Side-chain swaps in a minibinder against a DUF1311 domain

A lone aspartate supplies the only negative charge in a helical patch on the target, a DUF1311 domain-containing protein from Alphaproteobacteria. The binder is a 65-residue helical miniprotein. Every structure here, and every gain, loss or tie, is a computed estimate, not a measurement.

Target sequence: MVECLKARTAQWDQRMTTAYQQALKDAVPLQGEQLRAAQRSWIQYRDANCLYYGLGEGTIARLDAGECMRSMTEARARELEGLGRQ

Starting binder: NAIDAYAEALKKDDKAYEKLLYYYENGDEEKLAEEQYKLAKKYKINSLLSTLLLAFLEVVEEKKQ

Predicted structure:
């Protein structure tokens, strides 16, 4: 269900956002600047990439876009959390 | 894009910005998120929390200059 995917995405998005803030706190100044730039680019890339699926043909395009959002957001959250284990 | 739209709206809305800054500085993540969603609705921006927070923090950095 699309609404279930949206809810899961919002949960991963919150988790990613918390990890991003922690990584910024841990970063040295130049590293923090690059992390902010990287996160901005990544958010824009995710949204564009998943929009591509939503513009597809057929009734499942919304499900494909929703899973794109969910899976990409999970992967990024886990990536950012990994920065804190150093 | 939504990041720039939200940031520009915040720069023109000092009361909203100061309220967000208050919650952010006090570590009240729940109220910060609630207020950001409320402002996103006011500005007619349909975005996830990550977009709203990123935009807010960019405004914070800009105001430090």
């Amino acid at each position: 269900m699309v609404e279930c995917l949206k809810a899961r995405t919002a949960q991963w998005d919150q988790r990613m956002t918390t990890a991003y803030q922690q990584a910024l706190k841990d970063a040295v100044p130049l590293q923090g600047e690059q992390l902010r730039a990287a996160q901005r680019s990544w958010i824009q890339y995710r949204d564009a990439n998943c929009l591509y699926y939503g513009l597809g043909e057929g009734t499942i395009a919304r499900l494909d876009a929703g899973e794109c959002m969910r899976s990409m957001t999970e992967a990024r959250a886990r990536e950012l959390e990994g920065l804190g284990r150093q | 894009n939504a990041i720039d739209a939200y940031a520009e709206a915040l720069k023109k809305d000092d009361k909203a910005y100061e309220k967000l800054l208050y919650y952010y500085e006090n570590g009240d993540e729940e109220k910060l998120a609630e207020e950001q969603y409320k402002l996103a609705k006011k500005y007619k921006i349909n975005s996830l929390l990550s977009t709203l927070l990123l935009a807010f923090l960019e405004v914070v950095e800009e105001k430090k200059q």

Most starting contacts come from the binder's fourth helix. At its beginning, Leu49 and Ser50 hydrogen-bond to that aspartate, target Asp13, while binder Leu48 rests against it from the preceding loop. Further along, binder Leu53 and Leu54 lie on the target, and Glu58 and Glu61 meet its arginines. Binder Ile3 and Asp4 reach target Arg40 from the first helix. Each mutant is made from the running best, initially this design, and compared with it.

1. Q: Are E58Q and E61R together predicted to weaken binding? A: Yes, greatly. In the starting design, binder Glu58 forms a salt bridge with target Arg40, and binder Glu61 lies against target Arg36. The mutant cannot be placed on the target with confidence. Removing two negative charges and adding a positive one probably suits these arginines poorly, though neither swap can be blamed alone. Both glutamates stay.

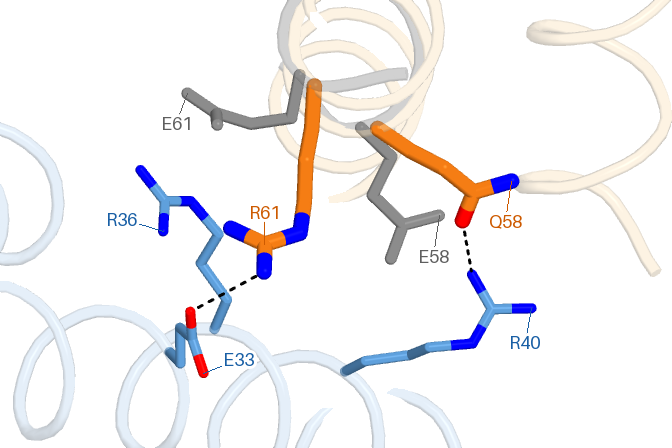
Binder swaps E58Q and E61R near target Glu33, Arg36 and Arg40, with old side chains in gray, new ones in orange and target residues in blue. Dashes in these pictures mark polar contacts in a single prediction; the text follows the consensus of the predictions, so the two can differ.

2. Q: Had the binder carried I3Y and S50Y, would it be expected to hold the target more firmly? A: No, far less firmly. Binder Ile3 leans on target Arg40, and binder Ser50 hydrogen-bonds to target Asp13 through both backbone and side chain. With tyrosines at both positions, no reliable arrangement emerges. A large ring may not fit where the small serine sits, but the swap at position 3 could also contribute. Both are dropped.

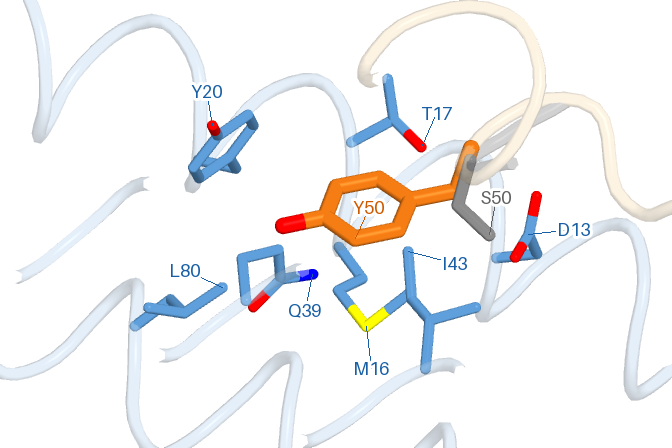
S50Y, with the mutant laid onto the earlier design's pose, near target Asp13, Met16, Thr17, Tyr20 and Ile43.

3. Q: Which direction does the predicted affinity move with N1D and D14P? A: Nowhere; it stays about level. Binder Asn1 only grazes target Arg40 and Gln44, whereas Asp1 makes a salt bridge with the arginine and a hydrogen bond with the glutamine. Binder position 14, in the second helix, has no lasting target contact as either residue. The new bonds may be worth little at a flexible chain end, or the helix-disrupting proline may offset them. The starting design remains the running best.

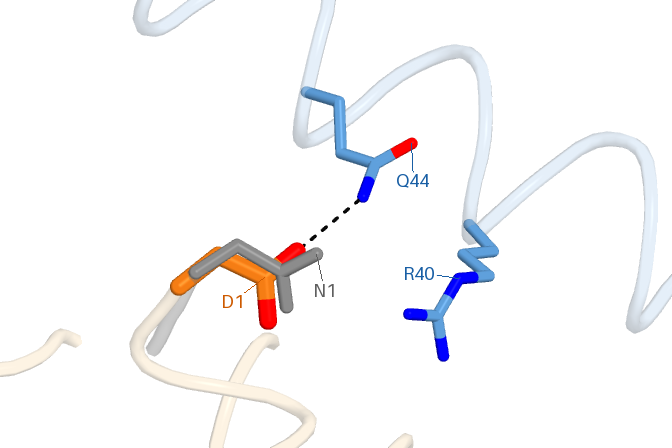
N1D beside target Arg40 and Gln44.

4. Q: Is the mutant with L48Y and L53F a weaker or stronger partner for the target? A: Stronger, the prediction says. Binder Leu48 touches only target Asp13, but Tyr48 spreads over Thr9, Ala10 and Met69 as well. Binder Phe53 keeps the leucine's contacts with target Thr17 and Gln21 and adds Tyr20. Both rings cover more surface, which plausibly explains the gain, although this mutant cannot apportion it. Both swaps enter the running best.

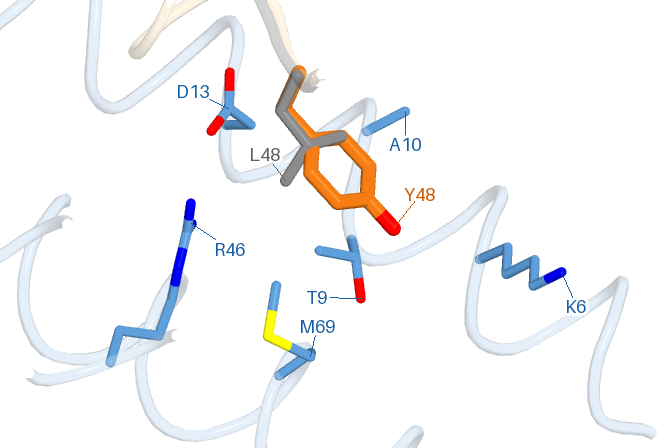
L48Y among target Lys6, Thr9, Ala10, Asp13, Arg46 and Met69.

5. Q: Do E29T and Y48K make this a weaker binder in the model? A: Yes, much weaker. Glu29, in the binder's third helix, lies against target Thr18 and hydrogen-bonds to it; the shorter threonine loses this and merely brushes target Gln21. Binder Lys48 keeps target Asp13 and Met69 but gives up Thr9 and Ala10. Contact shrinks at two separate places, and either loss could matter. Neither swap is kept.

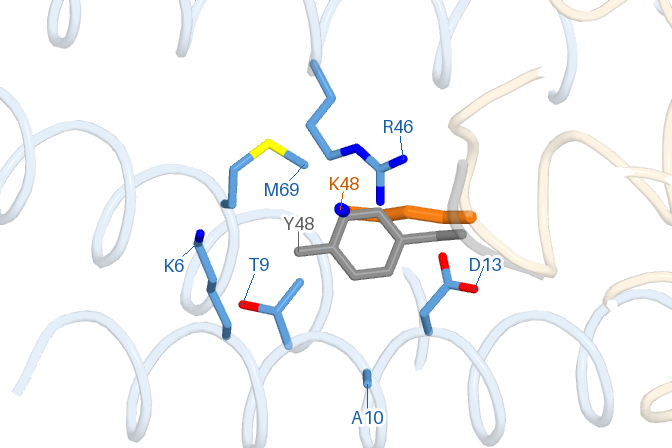
Y48K with target Lys6, Thr9, Ala10, Asp13, Arg46 and Met69 around it.

6. Q: With K15E and L57Q, would the modelled grip on the target be firmer? A: No, about as firm as before. Binder position 15, in the second helix, stays clear of the target with either charge. Binder Leu57 rests on target Tyr20; Gln57 preserves that contact, adds a hydrogen bond to it and reaches target Arg36. Binder Ser50 also comes to touch target Ile43. Position 57 seems to accept a polar residue, but the extra contacts bring no evident benefit, and the running best is unchanged.

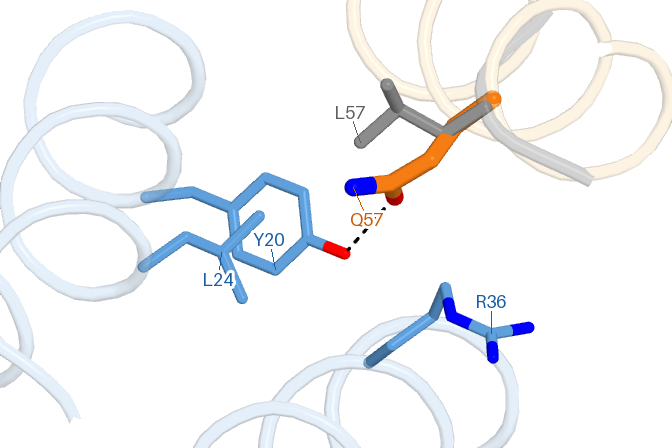
L57Q near target Tyr20, Leu24 and Arg36.

7. Q: Which way do A33M and S50P move the computed affinity? A: Steeply downward. Ala33, in the binder's third helix, hardly meets target Gln14, whereas binder Ser50 is closely bonded to target Asp13. The mutant has no dependable bound structure. Proline has neither a backbone NH nor a hydroxyl, so it cannot donate the serine's hydrogen bonds. That is the likelier cause, though the larger methionine is not cleared. Both swaps are set aside.

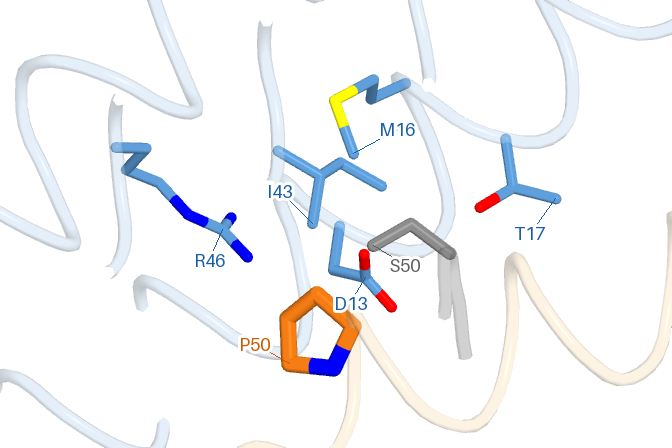
S50P near target Asp13, Met16, Thr17, Ile43 and Arg46.

8. Q: Is the Y48L mutant predicted to be a weaker or stronger partner? A: Apparently neither. Back at binder position 48, leucine touches target Ala10 and Asp13 but lacks the tyrosine's reach to Thr9 and Met69. This mutant differs from the starting design only by L53F, so the tie suggests that Phe53 supplies most of the gain in mutant 4. The running best retains Tyr48.

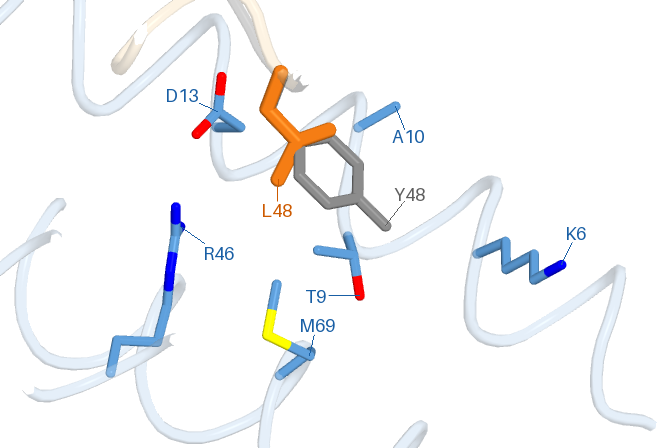
Y48L facing target Thr9, Ala10, Asp13 and Met69.

9. Q: Is L54F expected to weaken the binder's hold? A: Yes, by a large margin. Binder Leu54 nestles among target Tyr20, Gln39, Arg40 and Ile43. Phenylalanine touches all of these plus Arg36, but other contacts shift. Binder Glu58 trades its salt bridge with target Arg40 for one with Arg36, Tyr48 leaves target Ala10, Leu49 leaves target Thr17, and Ile3 picks up target Ile43. The ring appears too bulky for this hollow, pushing the binder out of its seat. Leucine stays.

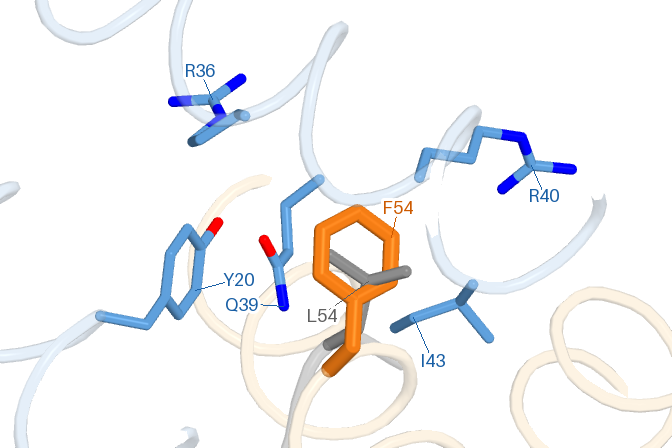
L54F amid target Tyr20, Arg36, Gln39, Arg40 and Ile43.

10. Q: Had the binder carried Y48K alone, would it be predicted to hold on more firmly? A: No, less firmly. Binder Lys48 again keeps target Asp13 and Met69 while losing Thr9 and Ala10, and a new contact between binder Tyr24 and target Gln21 does not compensate. Since leucine is tolerated, the lysine may suffer from losing Ala10 or from bringing positive charge near target Lys6 and Arg46. The drop is smaller than in mutant 5, implying that E29T adds to the damage there. The swap is discarded.

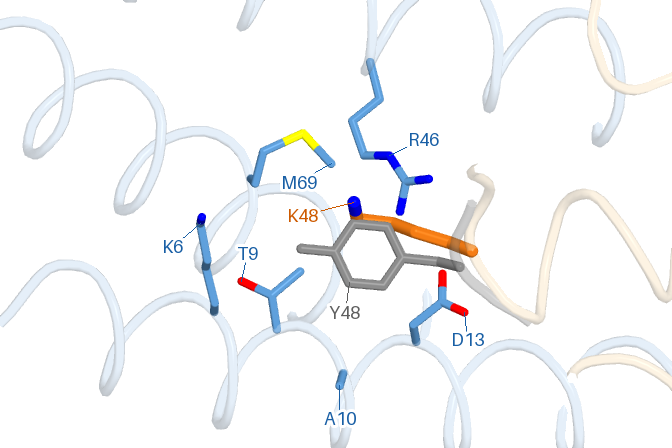
Y48K near target Lys6, Thr9, Ala10, Asp13, Arg46 and Met69.

11. Q: Where does the predicted affinity go with E29D and F53I? A: Downward. Binder Asp29 keeps the glutamate's charge but is shorter; it loses target Thr18 and only skims Gln21. Binder Ile53 still touches target Thr17 and Gln21 but, like the original leucine, misses Tyr20. Lost reach at either position could explain the decline. Glu29 and Phe53 remain.

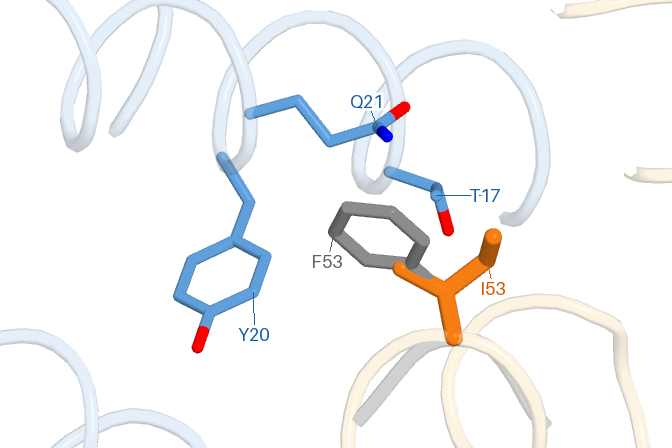
F53I beside target Thr17, Tyr20 and Gln21.

12. Q: Does the mutant with E29T and S50F come out as a weaker or stronger partner in the calculation? A: Far weaker, it appears. The swaps remove the side chains that hydrogen-bond to target Thr18 and Asp13, and the binder's position becomes uncertain. Mutant 5 still has a defined interface with E29T, so suspicion falls on binder Phe50, which is bulky and has no hydroxyl. Neither swap goes forward.

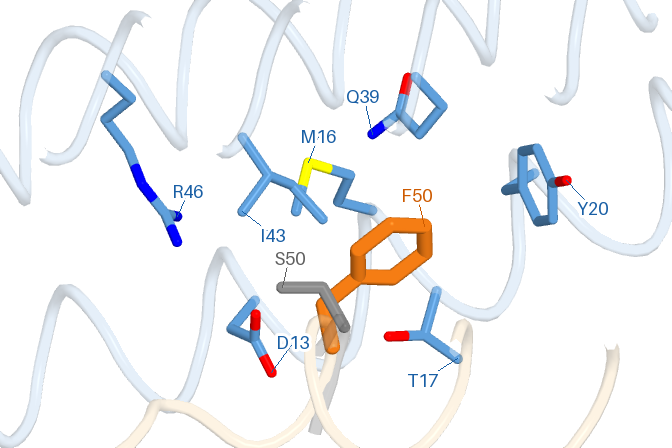
S50F near target Asp13, Met16, Thr17, Tyr20, Gln39 and Ile43.

13. Q: Do Y48N and L49Q lower the expected binding strength? A: Yes, binding is predicted to be weaker. Of the tyrosine's contacts, binder Asn48 retains only target Asp13. Binder Gln49 keeps the backbone hydrogen bond to Asp13 and the contact with target Thr17, but loses the leucine's contact with target Gln14. Greasy side chains seem better at covering the surface around the aspartate, although these two effects cannot be separated. The running best stands.

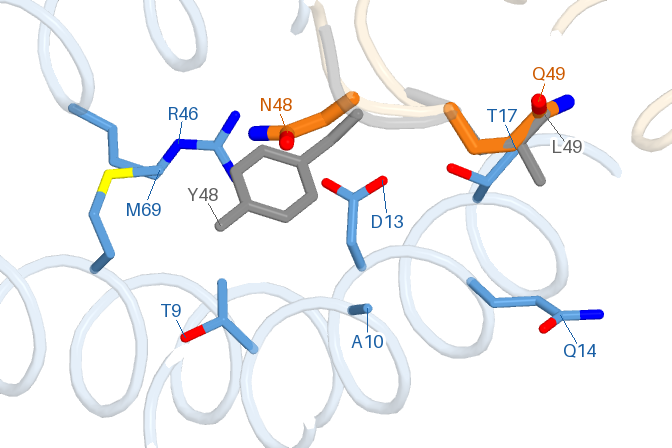
Y48N and L49Q near target Thr9, Ala10, Asp13, Gln14, Thr17 and Met69.

14. Q: With L57D, would the binder be expected to hold the target more firmly? A: Yes, more firmly. Binder position 57 gives up the leucine's contact with target Tyr20 and forms a salt bridge with target Arg36. The neutral glutamine of mutant 6 also reaches this arginine, without an overall gain, so the negative charge is probably what helps. Asp57 joins the running best.

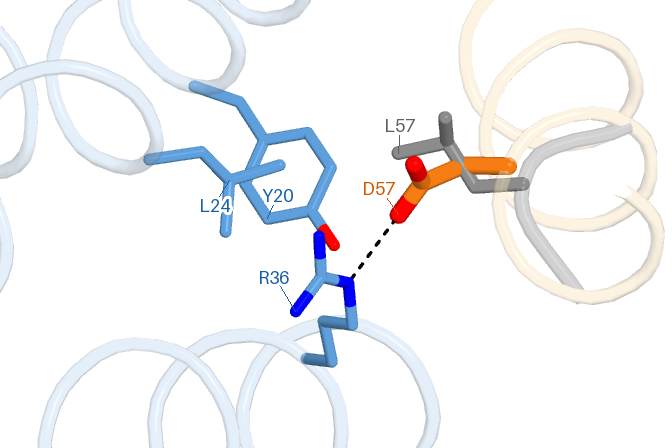
L57D beside target Tyr20, Leu24 and Arg36.

15. Q: In which direction do E29Y and F53Y shift the modelled affinity? A: Neither; it holds roughly steady. Binder Tyr53 touches target Thr17, Tyr20 and Gln21 just as phenylalanine does, so the added hydroxyl seems tolerated. Binder Tyr29 leaves target Thr18 and settles against target Gln21 and Lys25. These contacts may replace the lost hydrogen bond in a way that the short threonine and aspartate cannot. Neither swap is adopted.

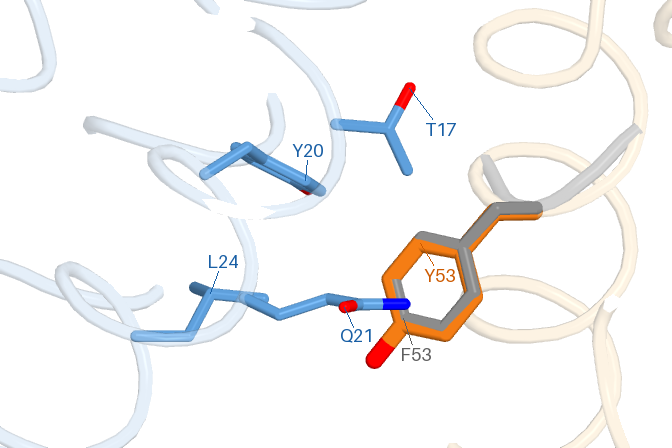
F53Y near target Thr17, Tyr20, Gln21 and Leu24.

16. Q: Is the mutant with Y48L and T51S a weaker or stronger partner, as computed? A: Apparently neither. Binder Leu48 again covers target Ala10 and Asp13 without reaching Thr9 or Met69. Position 51, in the binder's fourth helix, makes only glancing contact with target Ile43 as threonine or serine, so the missing methyl group probably matters little. The running best keeps Tyr48 and Thr51.

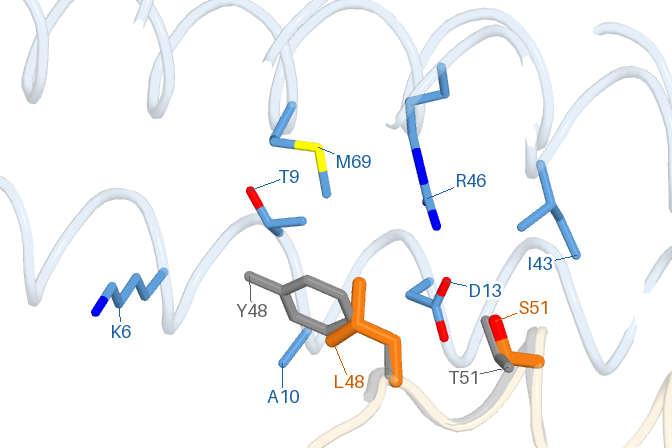
Y48L and T51S near target Thr9, Ala10, Asp13, Ile43 and Met69.

17. Q: Does I3D make this a weaker binder, according to the prediction? A: Yes, weaker. Binder Ile3 lies against target Arg40, but Asp3 finds no stable contact, and the salt bridges from binder Asp4 and Glu58 to Arg40 both disappear. The isoleucine may hold the arginine where those acids can reach it, while another negative charge may disturb the arrangement. Ile3 stays.

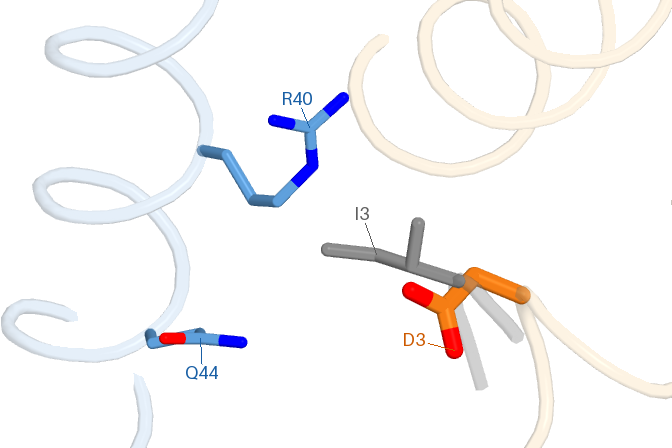
I3D beside target Arg40 and Gln44.

The overall best is mutant 14, which carries L48Y, L53F and L57D. It is predicted to bind far better than the starting design, and its interface is modelled with confidence.

Final binder: NAIDAYAEALKKDDKAYEKLLYYYENGDEEKLAEEQYKLAKKYKINSYLSTLFLAFDEVVEEKKQ

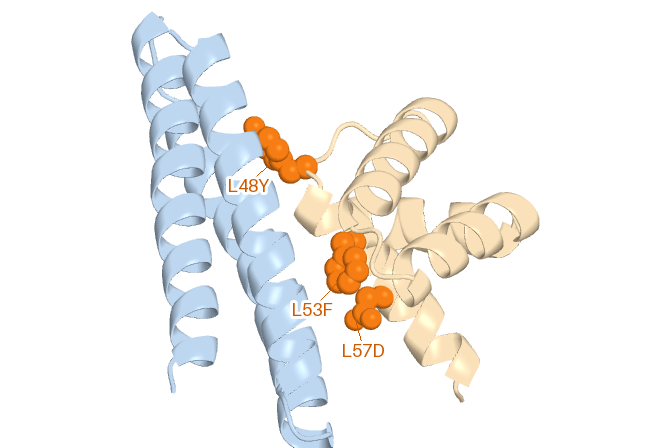
The whole final complex, with the target in pale blue, the binder in pale orange and the side chains that differ from the start as orange spheres.

What does this target want? Around its Asp13, the predictions favor backbone hydrogen bonds from binder positions 49 and 50, with a small serine at 50, leucine at 49, and tyrosine or leucine at 48. Near its Tyr20, they favor an aromatic ring at binder position 53 and leucine at 54. Its Arg36 is best met by binder Asp57 and Glu61, and its Arg40 by Asp4 and Glu58, supported by a hydrophobic Ile3. Binder position 29 seems to need the reach of glutamate or tyrosine.

The predictions disfavor phenylalanine at binder position 54, lysine at 48 and aspartate at 3. On the evidence of paired swaps, they also argue against rings or proline at 50, small or polar replacements at 48 and 49, and stripping the negative charge from 58 and 61.